# Substitutions in a helical minibinder against a cupin type-1 domain-containing protein

Target sequence: MLEQEPIKFAGGEVRIADTKNFPISQSVAAAHVLINPHGLRTMHWHPNASEWSYFIRGKARVTIFASNGTARTFNYQAGDIGIVPRNMAHFVENIGDEPIEMLEVFRASKFQDFSLEQWLAQTPQTMVVEHLNLDGGNAKRFLDSISKKKVPVKPGRRSSFSL

Starting binder sequence: SEEEEEFEKAMERVKKQFLILYRLIVKFTENPNLTEKEKERFAKLADEQQDLLEELYETGNYDNEEVFNEMERLAEEMKEIVQ

Predicted structure:
Amino acid sequence: MLEQEPIKFAGGEVRIADTKNFPISQSVAAAHVLINPHGLRTMHWHPNASEWSYFIRGKARVTIFASNGTARTFNYQAGDIGIVPRNMAHFVENIGDEPIEMLEVFRASKFQDFSLEQWLAQTPQTMVVEHLNLDGGNAKRFLDSISKKKVPVKPGRRSSFSL
Amino acid sequence: SEEEEEFEKAMERVKKQFLILYRLIVKFTENPNLTEKEKERFAKLADEQQDLLEELYETGNYDNEEVFNEMERLAEEMKEIVQ
């Protein structure tokens, strides 16, 4: 994996080792993920694959959505191992001032996931409006903001939104 | 405390097995000369290894020597495939 060039994003980088077009009976994948300080691994899920993560460094807050619509939030630090059961949506926040470095293992032929942004972009715009009860200029502004480009890791926002 | 130290030792064993599995998967994806049977066997072994990790995580029985011995056996079989 270290011989592979990373895929770089504004919020971090990913190196992927996968089985590409192998049938599912032969499929496995591994990834090396860096999330910059205060960055976000965007909400996504893996159909038919549990994800195992080992946190090398940094402070991560992971939120996982169960099938009954409830969410659970877990904090991880260096040396921790986490699991996301198959089909559960999740996202990872870097809540610290150091990069998160983590390893992932999962059963898939490719490093491939379905993200919230991807799902919204593929949904007919009128259906997005109906599901979210958007109106007028708010509907247009929201629809225009949906990225068609997959961005799995986003940079942190220091001043524009905090709780 | 002694309980915290035992847990940490158990977690170090789990981390070691995860890292071995991670490295074996990387080697597997980088090996162009595996037969179809070897690919299927490797993927099945990796799946069984993940099931054992999940068993430890769900049960909390991190001192289960039988599970760790099985994980070691599976790792050796996977190593033989990707050498």

The target is a cupin type-1 domain-containing protein from Opisthokonta, and the sequence may represent just one domain. The site is a largely hydrophobic surface of β-strands that includes target V28, A30, W52, Y54, I81, I83, L103 and V105, together with the charged R107 and neighbouring loops.

The 83-residue binder meets this surface with two helices. At the start, helix 1 presents K15, F18, L19, Y22 and I25, among others, while helix 2 presents D47, Q50, L53, E54 and Y57. All structures and binding effects here are computed estimates that await experimental confirmation.

Each step makes several substitutions in the template, meaning the best design so far. Substitutions always refer to the binder, and target residues are labelled as such.

## Step 1: K15L/F18L/E30M

Variant K15L/F18L/E30M shows a large loss in predicted affinity. In the template, binder F18 lies against target W52, S53, Y54, L103 and V105, and binder K15 hydrogen-bonds to the backbone of target G79. Binder E30 only grazes the target.

The variant has no reliable modelled placement. Leucine offers less surface than phenylalanine and lacks lysine's amino group, so either change could contribute. The starting design remains the template.

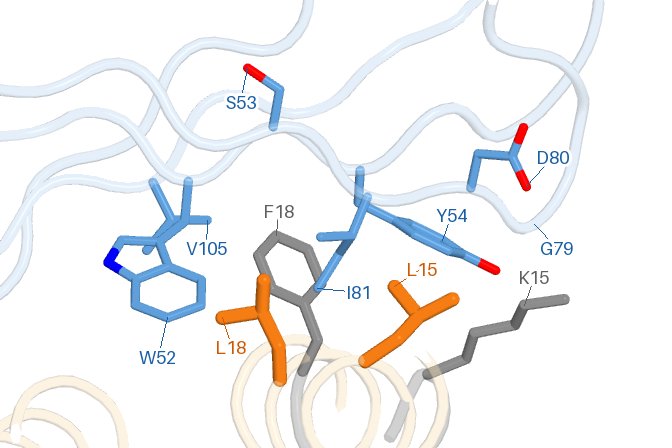
F18L and K15L, with old side chains gray, new ones orange, and target residues including W52, Y54 and G79 blue. Throughout, dashed lines are the polar contacts of just the one model drawn; the text counts only contacts that most of the models share.

## Step 2: I25L/E30A/L53R

I25L/E30A/L53R pushes predicted binding sharply downward. Binder I25 touches target V28, A29, A30 and V105, whereas L25 keeps only target V28. Binder R53 gives up leucine's contact with target W52, and position 30 stays peripheral.

The binder shifts, and its D51 gains a salt bridge to target R107, which apparently cannot repay the lost hydrophobic packing. The template is unchanged.

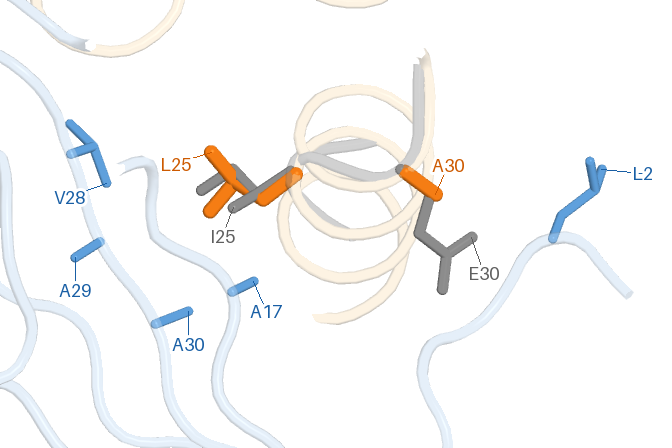
I25L and E30A near target L2, V28, A29 and A30, with the old binder laid onto the new pose.

## Step 3: L21F/R23S/L53F

Once L21F/R23S/L53F is made, the binder is predicted to grip the target more tightly than the template does. Binder F21 rests on target V105, which L21 only brushes. Binder F53 keeps the contact with target W52, now between aromatic side chains, and position 23 has no lasting contact either way.

Elsewhere, binder F18 adds target I81 and E104, and binder A46 reaches target V28, although some contacts with target Q26 and V28 disappear. Fuller coverage of the strands plausibly explains the gain, but no single substitution can be credited. This variant becomes the template.

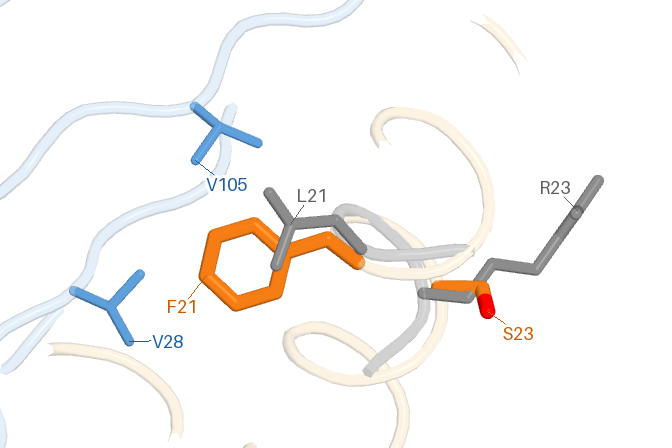
L21F and R23S with target V28 and V105.

## Step 4: F18V/Y22N/F28Y

The F18V/Y22N/F28Y change badly hurts predicted binding. It removes the broadly engaged ring of binder F18 along with Y22, which covers target A30, L103 and V105 and hydrogen-bonds to the backbone of target A31.

No dependable complex emerges. The smaller valine and asparagine probably leave hydrophobic surface uncovered, while the share of F28Y is unknown. The step 3 template stays.

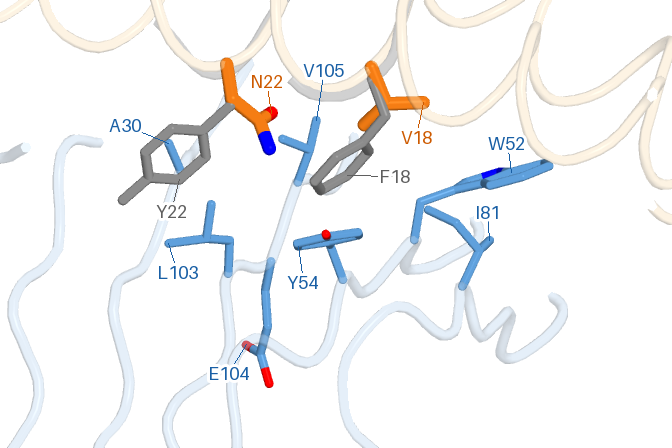
F18V and Y22N near target A30, W52, L103 and V105, with the variant laid onto the template's pose.

## Step 5: V26A/F28L/F53S

V26A/F28L/F53S is expected to be strongly detrimental to binding relative to the template. There, binder V26, F28 and F53 touch target L2, Q26 and W52, respectively.

All three side chains shrink, and the variant cannot be placed with confidence. A small polar serine seems a poor partner for tryptophan, though the other changes may matter too. None is kept.

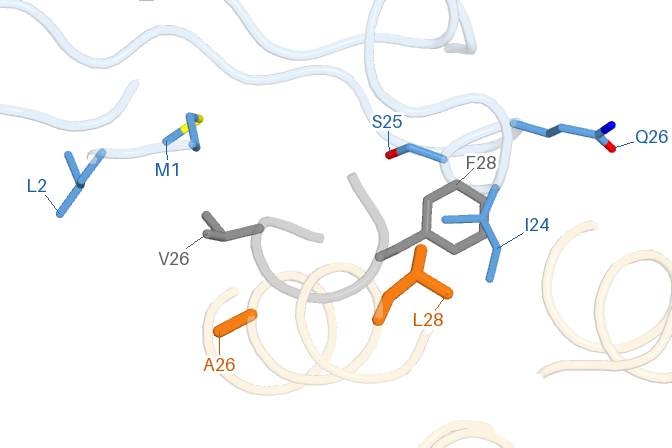
F28L and V26A with target L2, I24 and Q26.

## Step 6: F18E/D51Y/F53W

For variant F18E/D51Y/F53W, the computed result is a large loss in affinity. F18E puts a charge where a ring meets hydrophobic strands, D51Y removes an acid paired with target R107, and F53W enlarges the side chain beside target W52.

The bound arrangement is uncertain, but burying a carboxylate and losing a salt bridge are both plausible costs. The template stands.

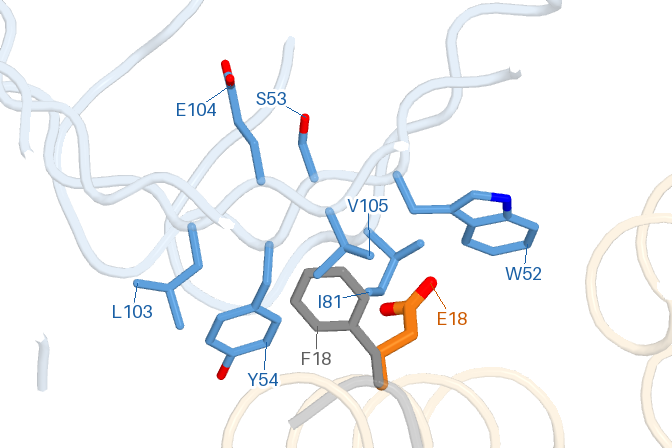
F18E among target W52, Y54, I81 and L103, with the variant laid onto the template's pose.

## Step 7: K15Q/Q50E/Y57W

Basically, K15Q/Q50E/Y57W drives modelled binding far downward. In the template, binder K15 hydrogen-bonds to the backbone of target G79, and binder Q50 to the backbones of target S27 and R107. Binder Y57 leans on target I83 and P85.

The variant finds no convincing fit. Unlike glutamine, a charged glutamate side chain cannot donate hydrogen bonds, which may be part of the reason. The substitutions are dropped.

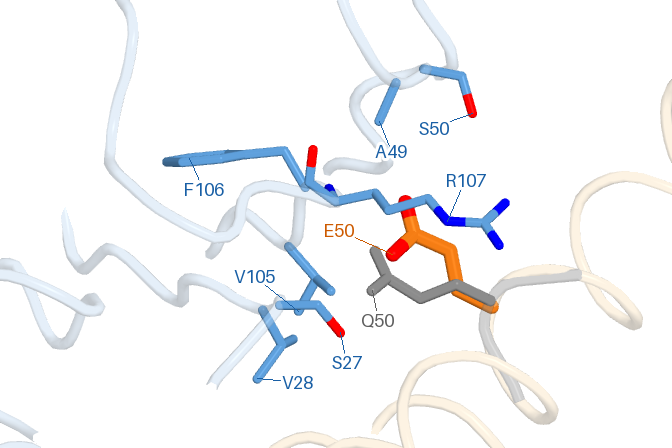
Q50E near target S27, S50 and R107, with the variant laid onto the template's pose.

## Step 8: F21Y/Y22L/A43V

With F21Y/Y22L/A43V, the binder is predicted to hold the target more loosely than the template does. Binder Y21 only skims target V105, where F21 makes firm contact. Binder L22 keeps target L103 and V105 and adds target Y54, but loses target A30 and the hydrogen bond to target A31. Position 43 remains marginal.

The binder moves, and its K15 trades target Y54 and G79 for a salt bridge to target D80. Helix 1 seems less well seated, and the template is retained.

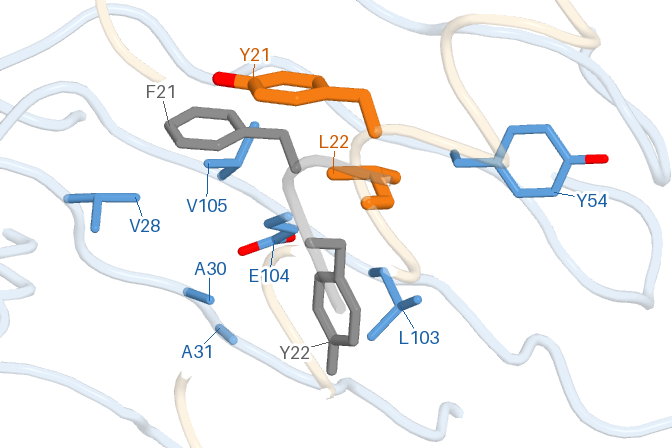
Y22L and F21Y with target A30, A31, L103 and V105.

## Step 9: F18I/F28I/D47N

The F18I/F28I/D47N change severely hurts computed binding. Of the patch that binder F18 covers, I18 retains only target Y54. Neutral binder N47 loses the salt bridge to target R107, and position 28 moves from target Q26 to target F22.

The binder shifts and its K15 lets go of target G79. Weakening an anchor on each helix probably outweighs the new contacts elsewhere. Nothing carries forward.

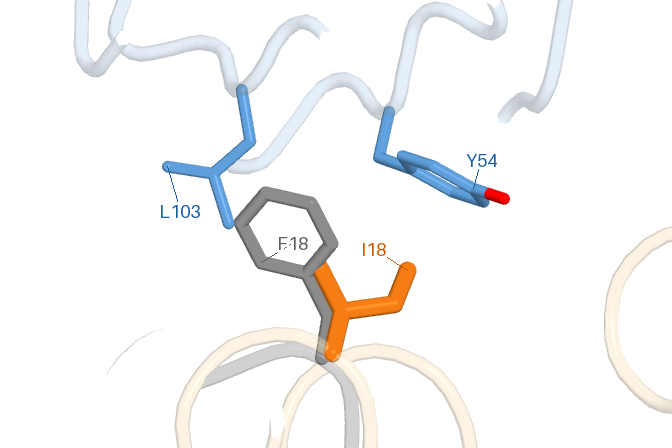
F18I with target Y54 and L103, with the old binder laid onto the new pose.

## Step 10: F18I/F28W/E58L

Relative to the template, F18I/F28W/E58L is predicted to be highly detrimental to binding. Binder I18 reaches just target Y54 and G79, binder W28 lies on target S25 and V28 instead of Q26, and position 58 stays uninvolved.

The binder again shifts, this time with D47 intact. That points toward the short, branched isoleucine being a poor replacement for F18, although position 28 changes in both steps. The template holds.

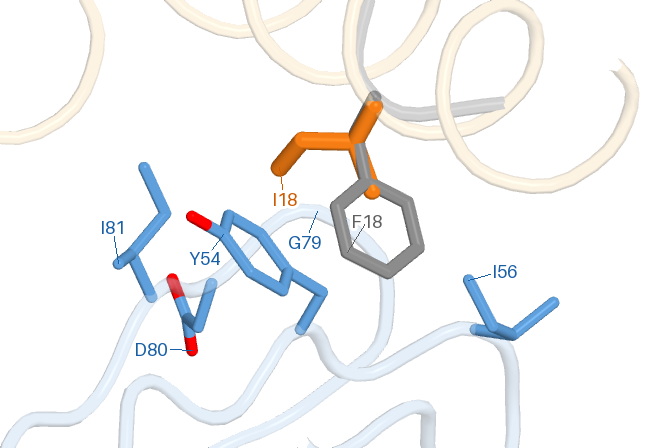
F18I near target Y54, G79 and I81, with the old binder laid onto the new pose.

## Step 11: L19N/E40Y/E58D

Variant L19N/E40Y/E58D gives a large loss in modelled affinity. Binder L19 sits against target Y54 in the template, while binder E40 and E58 make no steady contact.

Suspicion therefore falls on the polar asparagine, but without a trustworthy structure of the variant complex the cause stays open. The template is unchanged.

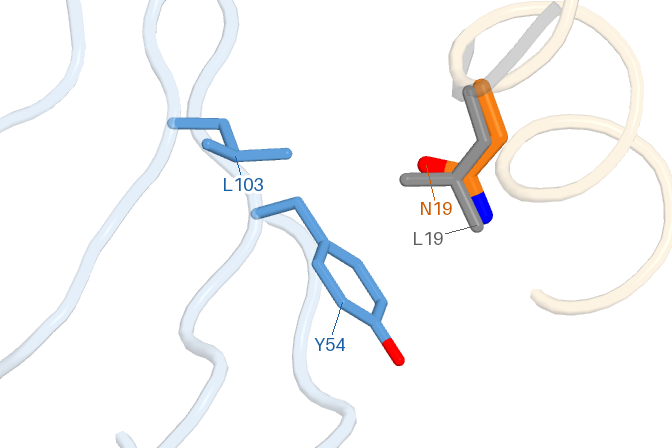
L19N beside target Y54 and L103, with the variant laid onto the template's pose.

## Step 12: L19F/I25F/E30S

L19F/I25F/E30S pushes expected binding steeply downward. Binder F19 still meets target Y54, and binder F25 keeps target V28 and A30 but loses target V105. Binder S30 gains a hydrogen bond to the backbone of target M1.

Nearby, binder K15 loses target Y54, and binder F18 loses target S53 and E104. The larger rings may keep helix 1 from settling, though these modest changes do not fully explain so large a drop. The variant is set aside.

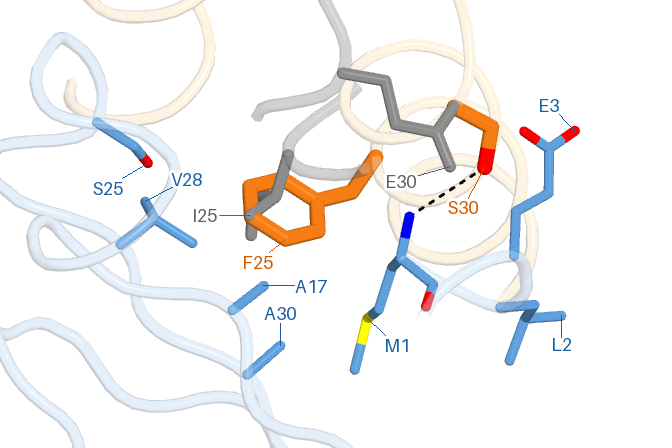
I25F and E30S with target M1, V28 and A30.

## Step 13: I25Q/F53Y/E54R

Once I25Q/F53Y/E54R is made, the predicted grip is far looser than the template's. Glutamine brings a polar amide to the spot facing target V28, A30 and V105. E54R reverses a charge paired with target R107, and F53Y adds a hydroxyl near target W52.

No clear binding mode appears. Lost hydrophobic contact and charge repulsion are both reasonable explanations. The template stays.

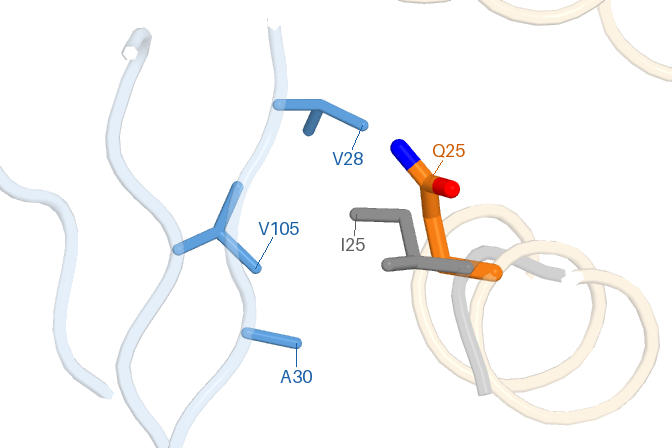
I25Q near target V28, A30 and V105, with the variant laid onto the template's pose.

## Step 14: K15V/F18Q/E30Y

The K15V/F18Q/E30Y change greatly weakens predicted binding. Valine replaces the lysine that bonds to target G79, and glutamine replaces the ring lying among target W52, Y54, I81 and L103. Binder E30 only brushes the target's N-terminus in the template.

The variant's placement is unresolved, but the result fits a need for a large nonpolar ring at position 18. The step 3 design remains the template.

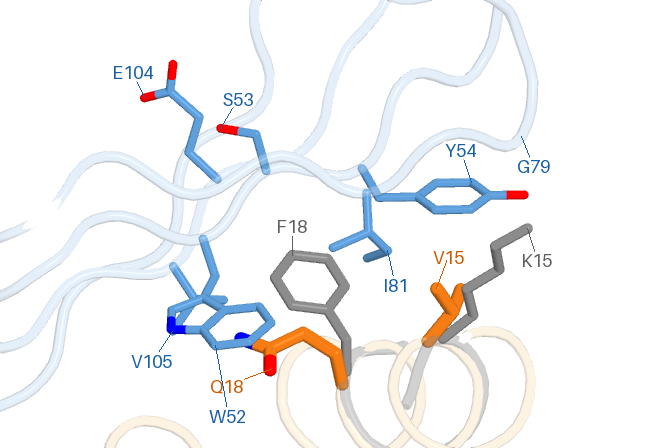
F18Q and K15V near target W52, Y54, G79 and I81, with the variant laid onto the template's pose.

## Step 15: Y22H/T29S/Q50Y

Y22H/T29S/Q50Y is predicted to be beneficial for binding relative to the template. Binder Y50 gives up glutamine's backbone hydrogen bonds to target S27 and R107, but lies across target V28, V105, F106 and R107 and hydrogen-bonds to target S50. Binder H22 preserves most of tyrosine's packing and the bond to target A31, and binder S29 still touches target A17.

Binder I25 loses target V28 and V105, while binder M11, F21 and F42 gain target I81, V28 and T19, respectively. Tyrosine's combination of ring and hydroxyl at position 50 may drive the gain, but it is not tested alone. All three substitutions are kept.

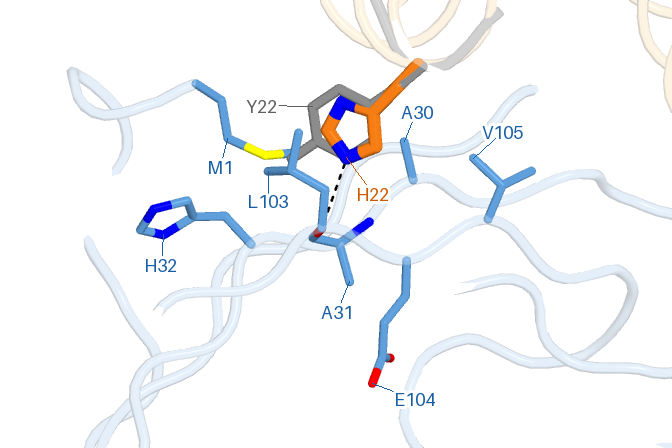
Y22H with target A30, A31, L103 and V105.

## The resulting design: L21F/Y22H/R23S/T29S/Q50Y/L53F

The best design combines steps 3 and 15. It is predicted to bind far better than the start, with a confidently modelled interface.

Final binder sequence: SEEEEEFEKAMERVKKQFLIFHSLIVKFSENPNLTEKEKERFAKLADEQYDLFEELYETGNYDNEEVFNEMERLAEEMKEIVQ

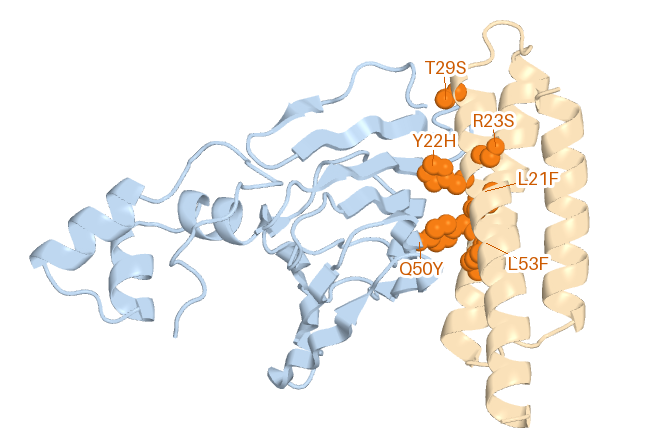
The whole final complex, with the target pale blue, the binder pale orange and side chains that differ from the start as orange spheres.

## What this target wants from a binder

The predictions favor aromatic coverage of the target's hydrophobic strands, supported by hydrogen bonds and salt bridges. Because substitutions come in groups, each positional preference is an inference.

On binder helix 1, they favor phenylalanine at 18, against target W52, Y54, I81, L103 and V105, and another at 21, against target V28 and V105. Position 22 suits a ring that can hydrogen-bond to target A31, either histidine or tyrosine. Binder K15 supplies the bond to target G79, while binder L19 and I25 provide medium-sized aliphatic packing.

On binder helix 2, they favor tyrosine at 50, phenylalanine at 53 beside target W52, and tyrosine at 57 over target I83 and P85. The binder acids D47 and D51 pair with target R107, and binder E54 hydrogen-bonds to target S50 and W52.

The clearest thing to avoid is replacing binder F18, since every variant that does so has far weaker predicted binding. The predictions also disfavor variants with polar or bulkier residues at 19 and 25, even leucine at 25, serine or arginine at 53, or the loss of acids near target R107. New contacts at the rim do not appear to compensate for poorer packing on the strands.